How does a small protein grip a surface where an exposed strand and a nonpolar stretch of helix lie beside a cluster of charges? Such a site on orotate phosphoribosyltransferase from Actinomycetes poses a problem of balance, since covering nonpolar atoms releases water, while covering polar ones is costly unless they gain new partners.

The target sequence is: MSEPAPPSGVVRHGHFRYESGHHGDVWLELDLLASYPERLGAAARELARRLADQEADLVCGPLEGGAFVAQWVAAELGLRFGYTRRGAGGRYAAPDSPDLRGMRAIVVDDAVNAGAAVIATARELERRGCTVAALGAVMAGSHSGTRVGARLGVPYVYLHEIAGTLWEPAVCPLCARGVPAEG

The starting design, a 72-residue minibinder, is: MLLFVVKKFTLKGEELAVQFFQFDQKDPEWEAELQKAADRFGLDIPSSTSGTVITKKRRYDWEINPNYKPPN

All structures and binding outcomes here are computational estimates, and none has been measured. Each step makes one or more swaps in the working design, the best variant so far, and is judged against it.

The binder's Leu3, on its first strand, rests against Thr146 in a target helix. Is methionine in place of Leu3 deleterious to binding? Yes, it is predicted to be, and leucine stays. The variant has no reliable modelled placement, so its contacts are unknown. Perhaps a branched leucine fits here more firmly than a flexible methionine.

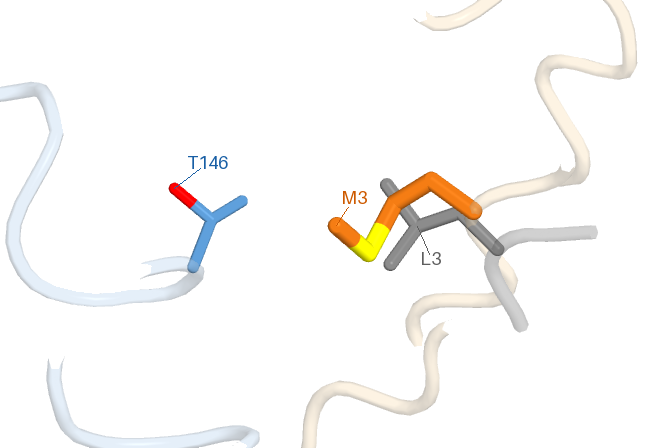
Methionine in place of Leu3 is shown near the target's Thr146, with the old side chain gray, the new one orange and target residues blue. Throughout, dashed lines are the polar contacts of just the one model drawn; the text goes by what most predictions agree on, which may be fewer bonds.

While Leu3 meets the target's Thr146, Leu16 on the binder's second strand leans on the target's Arg50. How does lysine in place of Leu3, together with methionine in place of Leu16, look for binding? Poor: predicted binding deteriorates, and neither swap is kept. The bound arrangement is uncertain. Either the added charge or the loss of leucine's shape could be responsible, and this step cannot separate them.

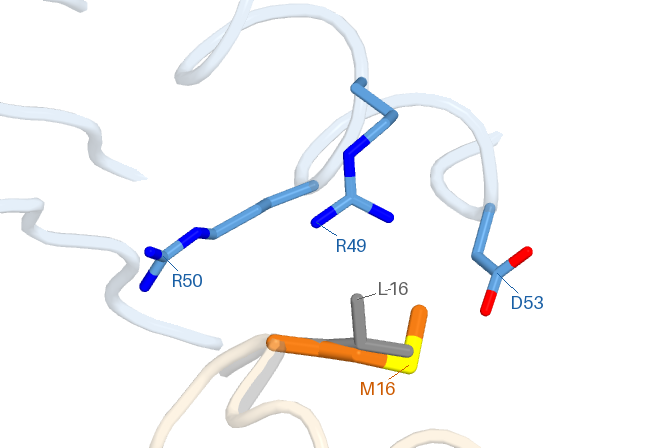
Methionine in place of Leu16 is laid onto the earlier design's pose, with the target's Arg49, Arg50 and Asp53.

Glu15, in a binder loop, lies near the target's Glu3, another negative charge. Does tryptophan in place of Glu15 bring about stronger binding? No, computed binding roughly matches that of the working design, which stays as it is. No dependable pose emerges to explain this. Any relief from charge repulsion may be offset by the difficulty of housing a bulky ring.

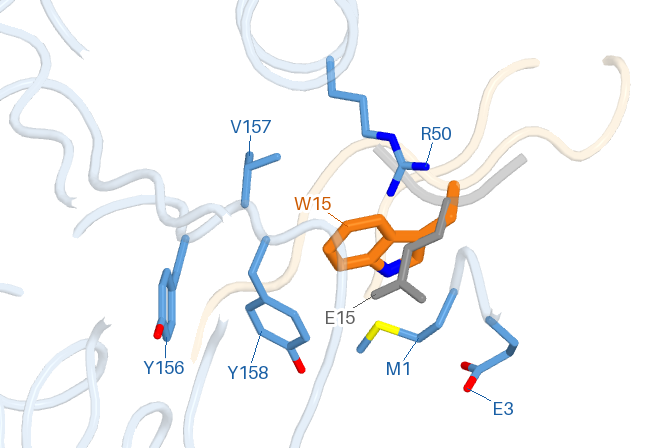
Tryptophan in place of Glu15 is shown with target residues including Glu3, Arg50 and Tyr158.

On the binder's second strand, Gln19 lies against the target's loop residues Val154 and Pro155. Is tryptophan in place of Gln19 deleterious? No, it is predicted to be highly advantageous, and it enters the working design. Trp19 sits against Pro155, and a broad aromatic face on a proline ring is a plausible source of the gain. Elsewhere, the binder's Glu15 is no longer near the target's Glu3, while its Val18 and Phe20 lose touch with the target's Tyr158 and Thr146, respectively.

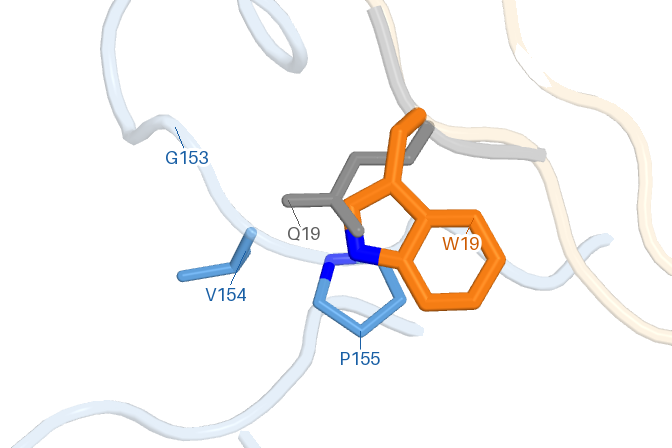
Tryptophan in place of Gln19 is shown with the target's Gly153, Val154 and Pro155.

The binder's Glu15 now only grazes the target's Arg50 and Tyr158. How does glutamine in place of Glu15 look for binding? Promising: modelled binding improves, and the swap is carried forward. Gln15 forms a backbone hydrogen bond to Arg50 and also hydrogen bonds to Tyr158. The binder's Val18 and Phe20 regain their contacts with the target's Tyr158 and Thr146. A neutral amide, similar in size to glutamate but able to donate hydrogen bonds, probably helps this loop and the following strand settle.

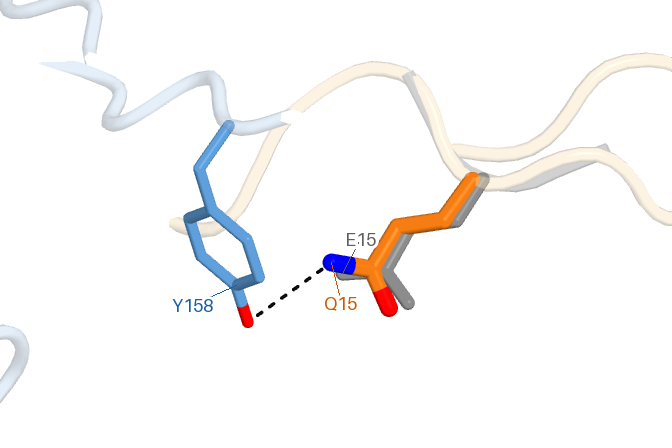
Glutamine in place of Glu15 is shown with the target's Tyr158.

With that loop changed, the binder's Trp19 still lies on the target's Pro155. Does glutamine back in place of Trp19 bring about stronger binding? No, predicted binding weakens, so tryptophan remains. Gln19 touches the target's Val154 and Pro155 and hydrogen bonds to the backbone of its Gly153. However, the binder's Gln22 and Tyr68 lose their hydrogen bonds to the target's Thr146, and the binder's Pro71 shifts from the target's His143 to Arg147. The new polar contact seems not to repay the loss of the ring and the changes elsewhere.

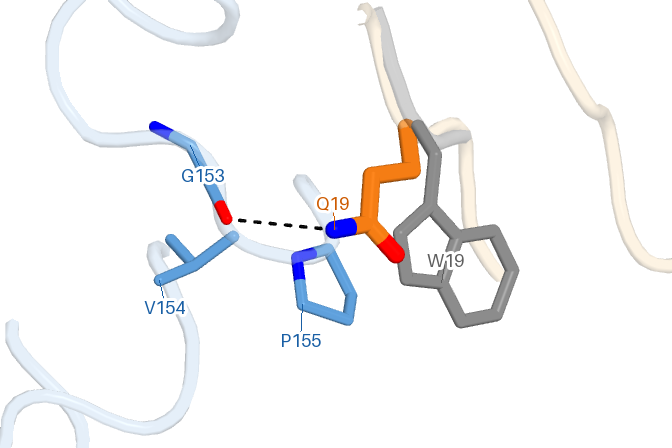
Glutamine in place of Trp19 is shown with the target's Gly153, Val154 and Pro155.

Farther along the binder's second strand, Gln22 hydrogen bonds to the backbone of the target's Thr146, while Ser48, in a binder loop, has no lasting contact with the target. Is isoleucine in place of Gln22, with lysine in place of Ser48, deleterious? No, the pair is computed to be advantageous, and both are kept. Ile22 nestles against the target's Thr146 and Ala150, Lys48 finds no regular partner there, and the binder's Asn72 gains contact with the target's Trp167. Nonpolar packing on the helix is the likelier explanation, although the swaps come together and neither can claim the credit alone.

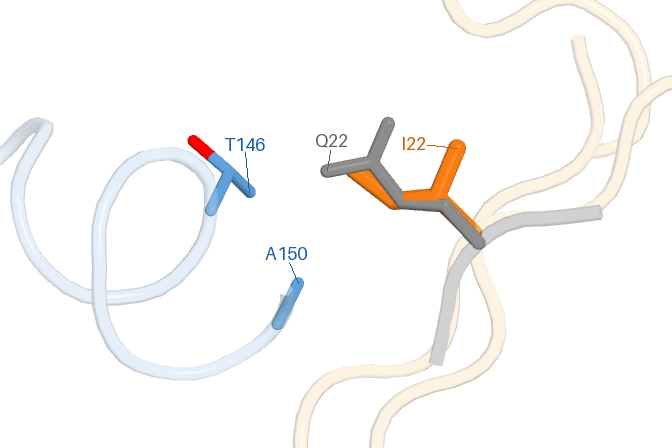
Isoleucine in place of Gln22 is shown with the target's Thr146 and Ala150.

The binder's Lys48 has no settled hold on the target. How does glycine in place of Lys48 look for binding? Unremarkable, with predicted binding about unchanged, and lysine stays. Glycine makes no consistent contact either. The lysine side chain thus appears dispensable, which points indirectly to Ile22 as the useful part of the previous step.

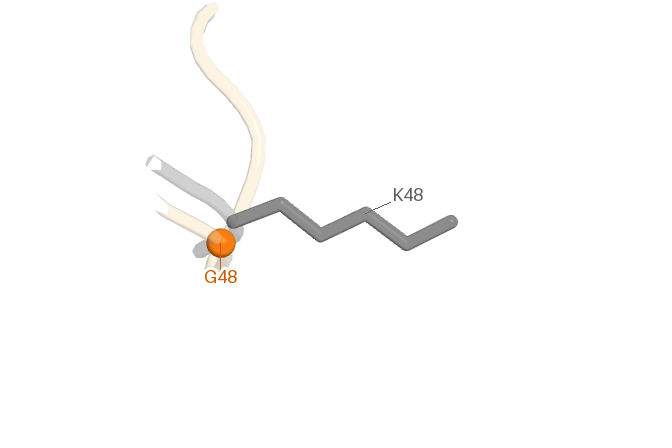
Glycine in place of Lys48 is shown, with no target residue near enough to draw.

Back in the earlier binder loop, Gln15 hydrogen bonds to the target's Arg50 and Tyr158. Does isoleucine in place of Gln15 bring about stronger binding? No, binding is expected to weaken, and glutamine is retained. Ile15 merely brushes Arg50, and those hydrogen bonds are gone. The binder's Glu14 is no longer close to the like charge of the target's Glu46, but that relief apparently fails to cover the loss.

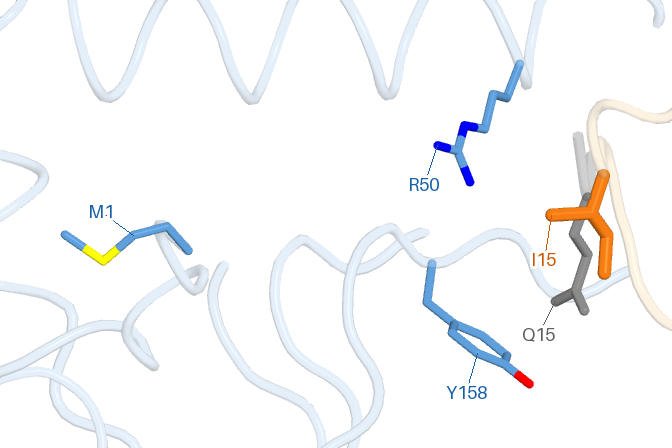
Isoleucine in place of Gln15 is shown with the target's Met1, Arg50 and Tyr158.

Next door, the binder's Leu16 presses against the target's Arg50. Is methionine in place of Leu16, this time alone, deleterious? Yes, severely so in the prediction, and the swap is dropped. The variant cannot be placed on the target with confidence. Arginine offers a hydrocarbon stem as well as a charge, and leucine may fit against it in a way that the longer, more mobile methionine cannot.

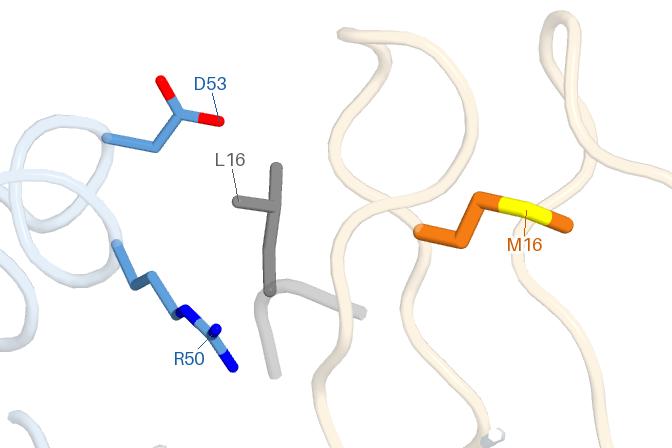
Methionine in place of Leu16 is laid onto the earlier design's pose, with the target's Arg50 and Asp53.

The ring of the binder's Trp19 covers the target's Pro155. How does lysine in place of Trp19 look for binding? Very poor: computed binding deteriorates sharply, and tryptophan stays. There is no trustworthy structure to inspect. Since glutamine and lysine both fall short here, the position probably rewards a broad ring over a flexible chain with a polar tip.

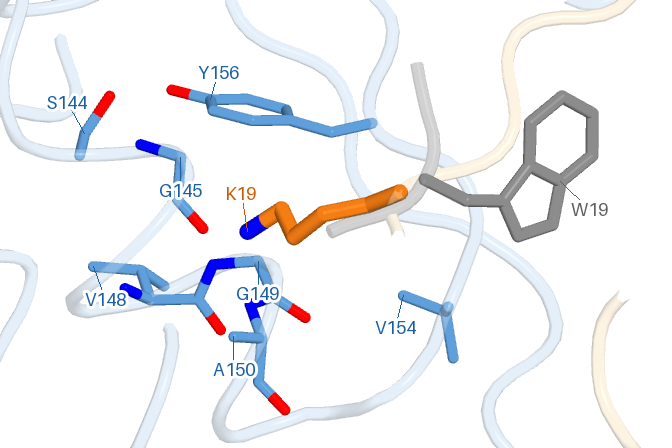
Lysine in place of Trp19 is laid onto the earlier design's pose, with target residues including Ala150, Val154 and Tyr156.

The binder's loop residue Glu14 forms salt bridges with the target's Arg49 and Arg50, but also sits near the target's negative Glu46. Does asparagine in place of Glu14 bring about stronger binding? No, predicted binding weakens greatly, so glutamate is kept. The new contacts are unresolved, but a shorter, neutral side chain cannot form salt bridges. Attraction to the arginines likely outweighs repulsion from Glu46.

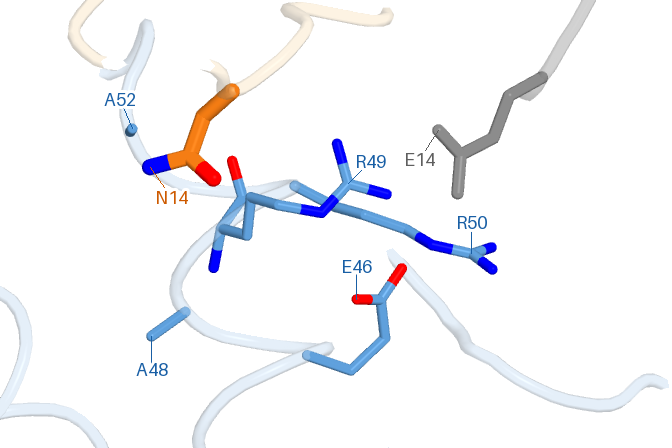
Asparagine in place of Glu14 is laid onto the earlier design's pose, with target residues including Glu46, Arg49 and Arg50.

Val18, on the binder's second strand, pairs backbone to backbone with the target's strand residue Tyr156 and touches its Tyr158. Is methionine in place of Val18 deleterious? Yes, it is modelled as strongly deleterious, and valine remains. No clear binding geometry emerges. Valine branches close to the backbone and favors a strand shape, so replacing it may unsettle the pairing even though methionine has the same backbone atoms.

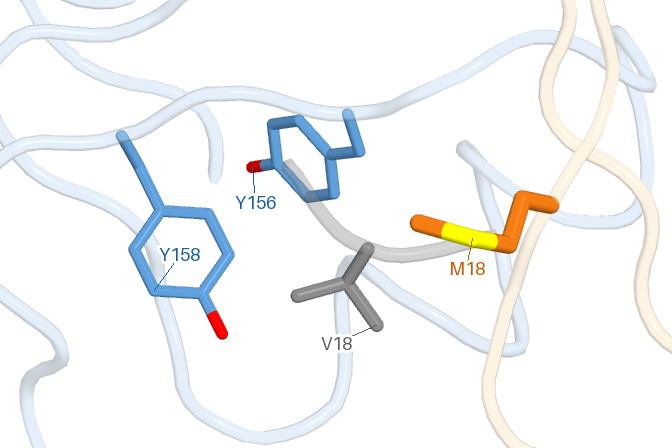
Methionine in place of Val18 is laid onto the earlier design's pose, with the target's Tyr156 and Tyr158.

Along that same binder strand, Leu16 meets the target's Arg50, and Val18 meets its Tyr156 and Tyr158. How does valine in place of Leu16, with phenylalanine in place of Val18, look for binding? Very poor: expected binding falls steeply, and both swaps are set aside. The pose is again in doubt. Valine may reach too little at one position, or phenylalanine may crowd the other, and the blame cannot be divided.

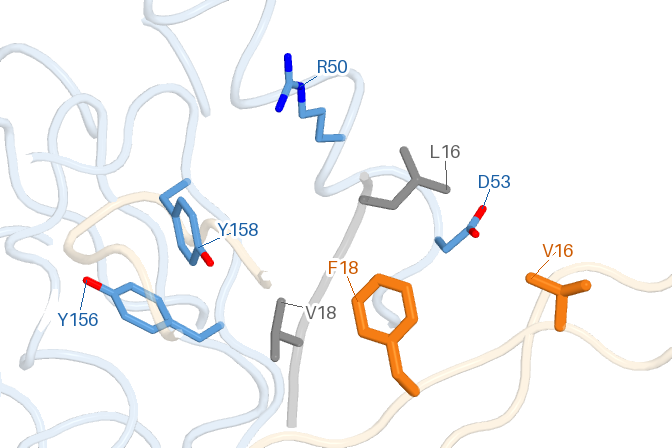
Valine in place of Leu16 and phenylalanine in place of Val18 are laid onto the earlier design's pose, with the target's Arg50, Asp53, Tyr156 and Tyr158.

The binder's Phe20 lies across Gly145, Thr146 and Ala150 of the target helix, and its strand neighbor Ile22 shares the latter two. Does histidine in place of Phe20, with threonine in place of Ile22, bring about stronger binding? No, computed binding weakens, and the working design stands. His20 touches the same target residues as phenylalanine, but Thr22 keeps no stable contact. Both swaps add polarity against a largely nonpolar patch, so either could contribute.

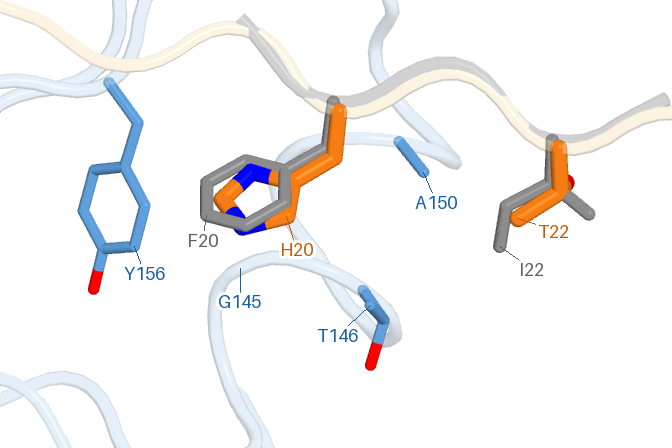
Histidine in place of Phe20 and threonine in place of Ile22 are shown with the target's Gly145, Thr146, Ala150 and Tyr156.

From another binder loop, Arg58 forms a salt bridge with the target's Asp53. Is lysine in place of Arg58 deleterious? Yes, the predicted loss is large, and arginine is retained. Lys58 preserves the salt bridge, yet the binder's Phe20 and Ile22 lose contact with the target's Thr146, and its Asn72 leaves the target's Trp167. Arginine's reach and flat, forked tip may hold the binder at an angle that supports those other contacts.

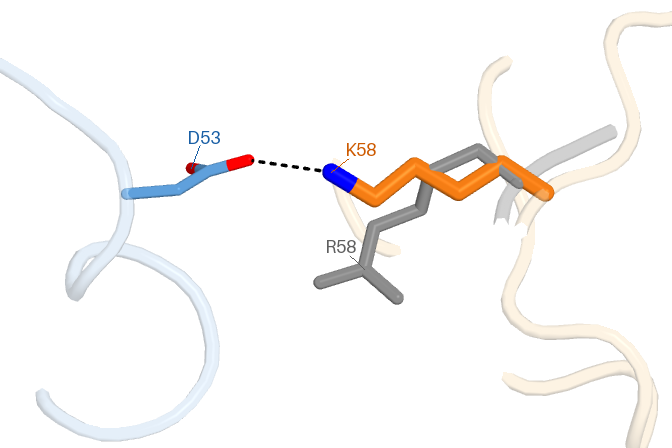
Lysine in place of Arg58 is shown with the target's Asp53.

The best design of the series carries glutamine in place of Glu15, tryptophan in place of Gln19, isoleucine in place of Gln22 and lysine in place of Ser48. It is predicted to bind far better than the start, with a confidently modelled interface.

Its sequence is: MLLFVVKKFTLKGEQLAVWFFIFDQKDPEWEAELQKAADRFGLDIPSKTSGTVITKKRRYDWEINPNYKPPN

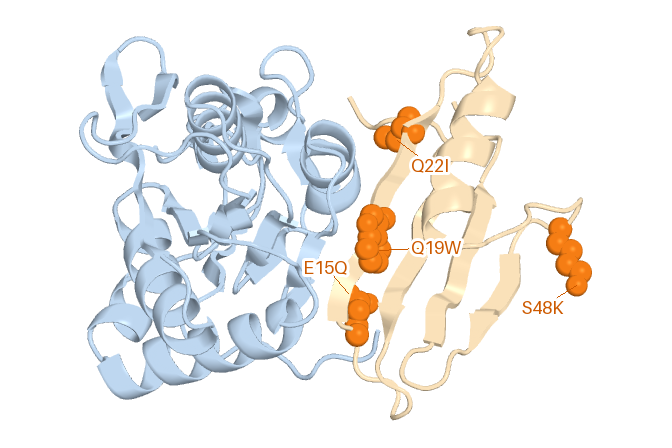
The whole final complex is shown with the target pale blue, the binder pale orange and the side chains that differ from the start as orange spheres.

Against this target, the predictions favor a binder strand that pairs with the target's Tyr156 and presents closely fitted nonpolar side chains. That means Leu16 against the target's Arg50, a compact Val18 by its Tyr158, an aromatic Trp19 on its Pro155, and Phe20 with Ile22 over its helix at Thr146 and Ala150. The binder's Leu3 and Tyr68 also meet that helix, while its position 48 appears to matter little.

Around this strand, the predictions favor specific polar partners: a negative Glu14 for the target's Arg49 and Arg50, a neutral, hydrogen-bonding Gln15 for its Tyr158, and Arg58, alongside the binder's Lys8, for its Asp53. In the binder, they argue against removing the charge at 14, putting a nonpolar side chain at 15, enlarging 18, giving up the ring at 19, or making 20 and 22 more polar together. They also disfavor swaps that look mild on paper, such as methionine for Leu3 or Leu16 and lysine for Arg58, which suggests that shape matters at this site even when charge and oily character are preserved.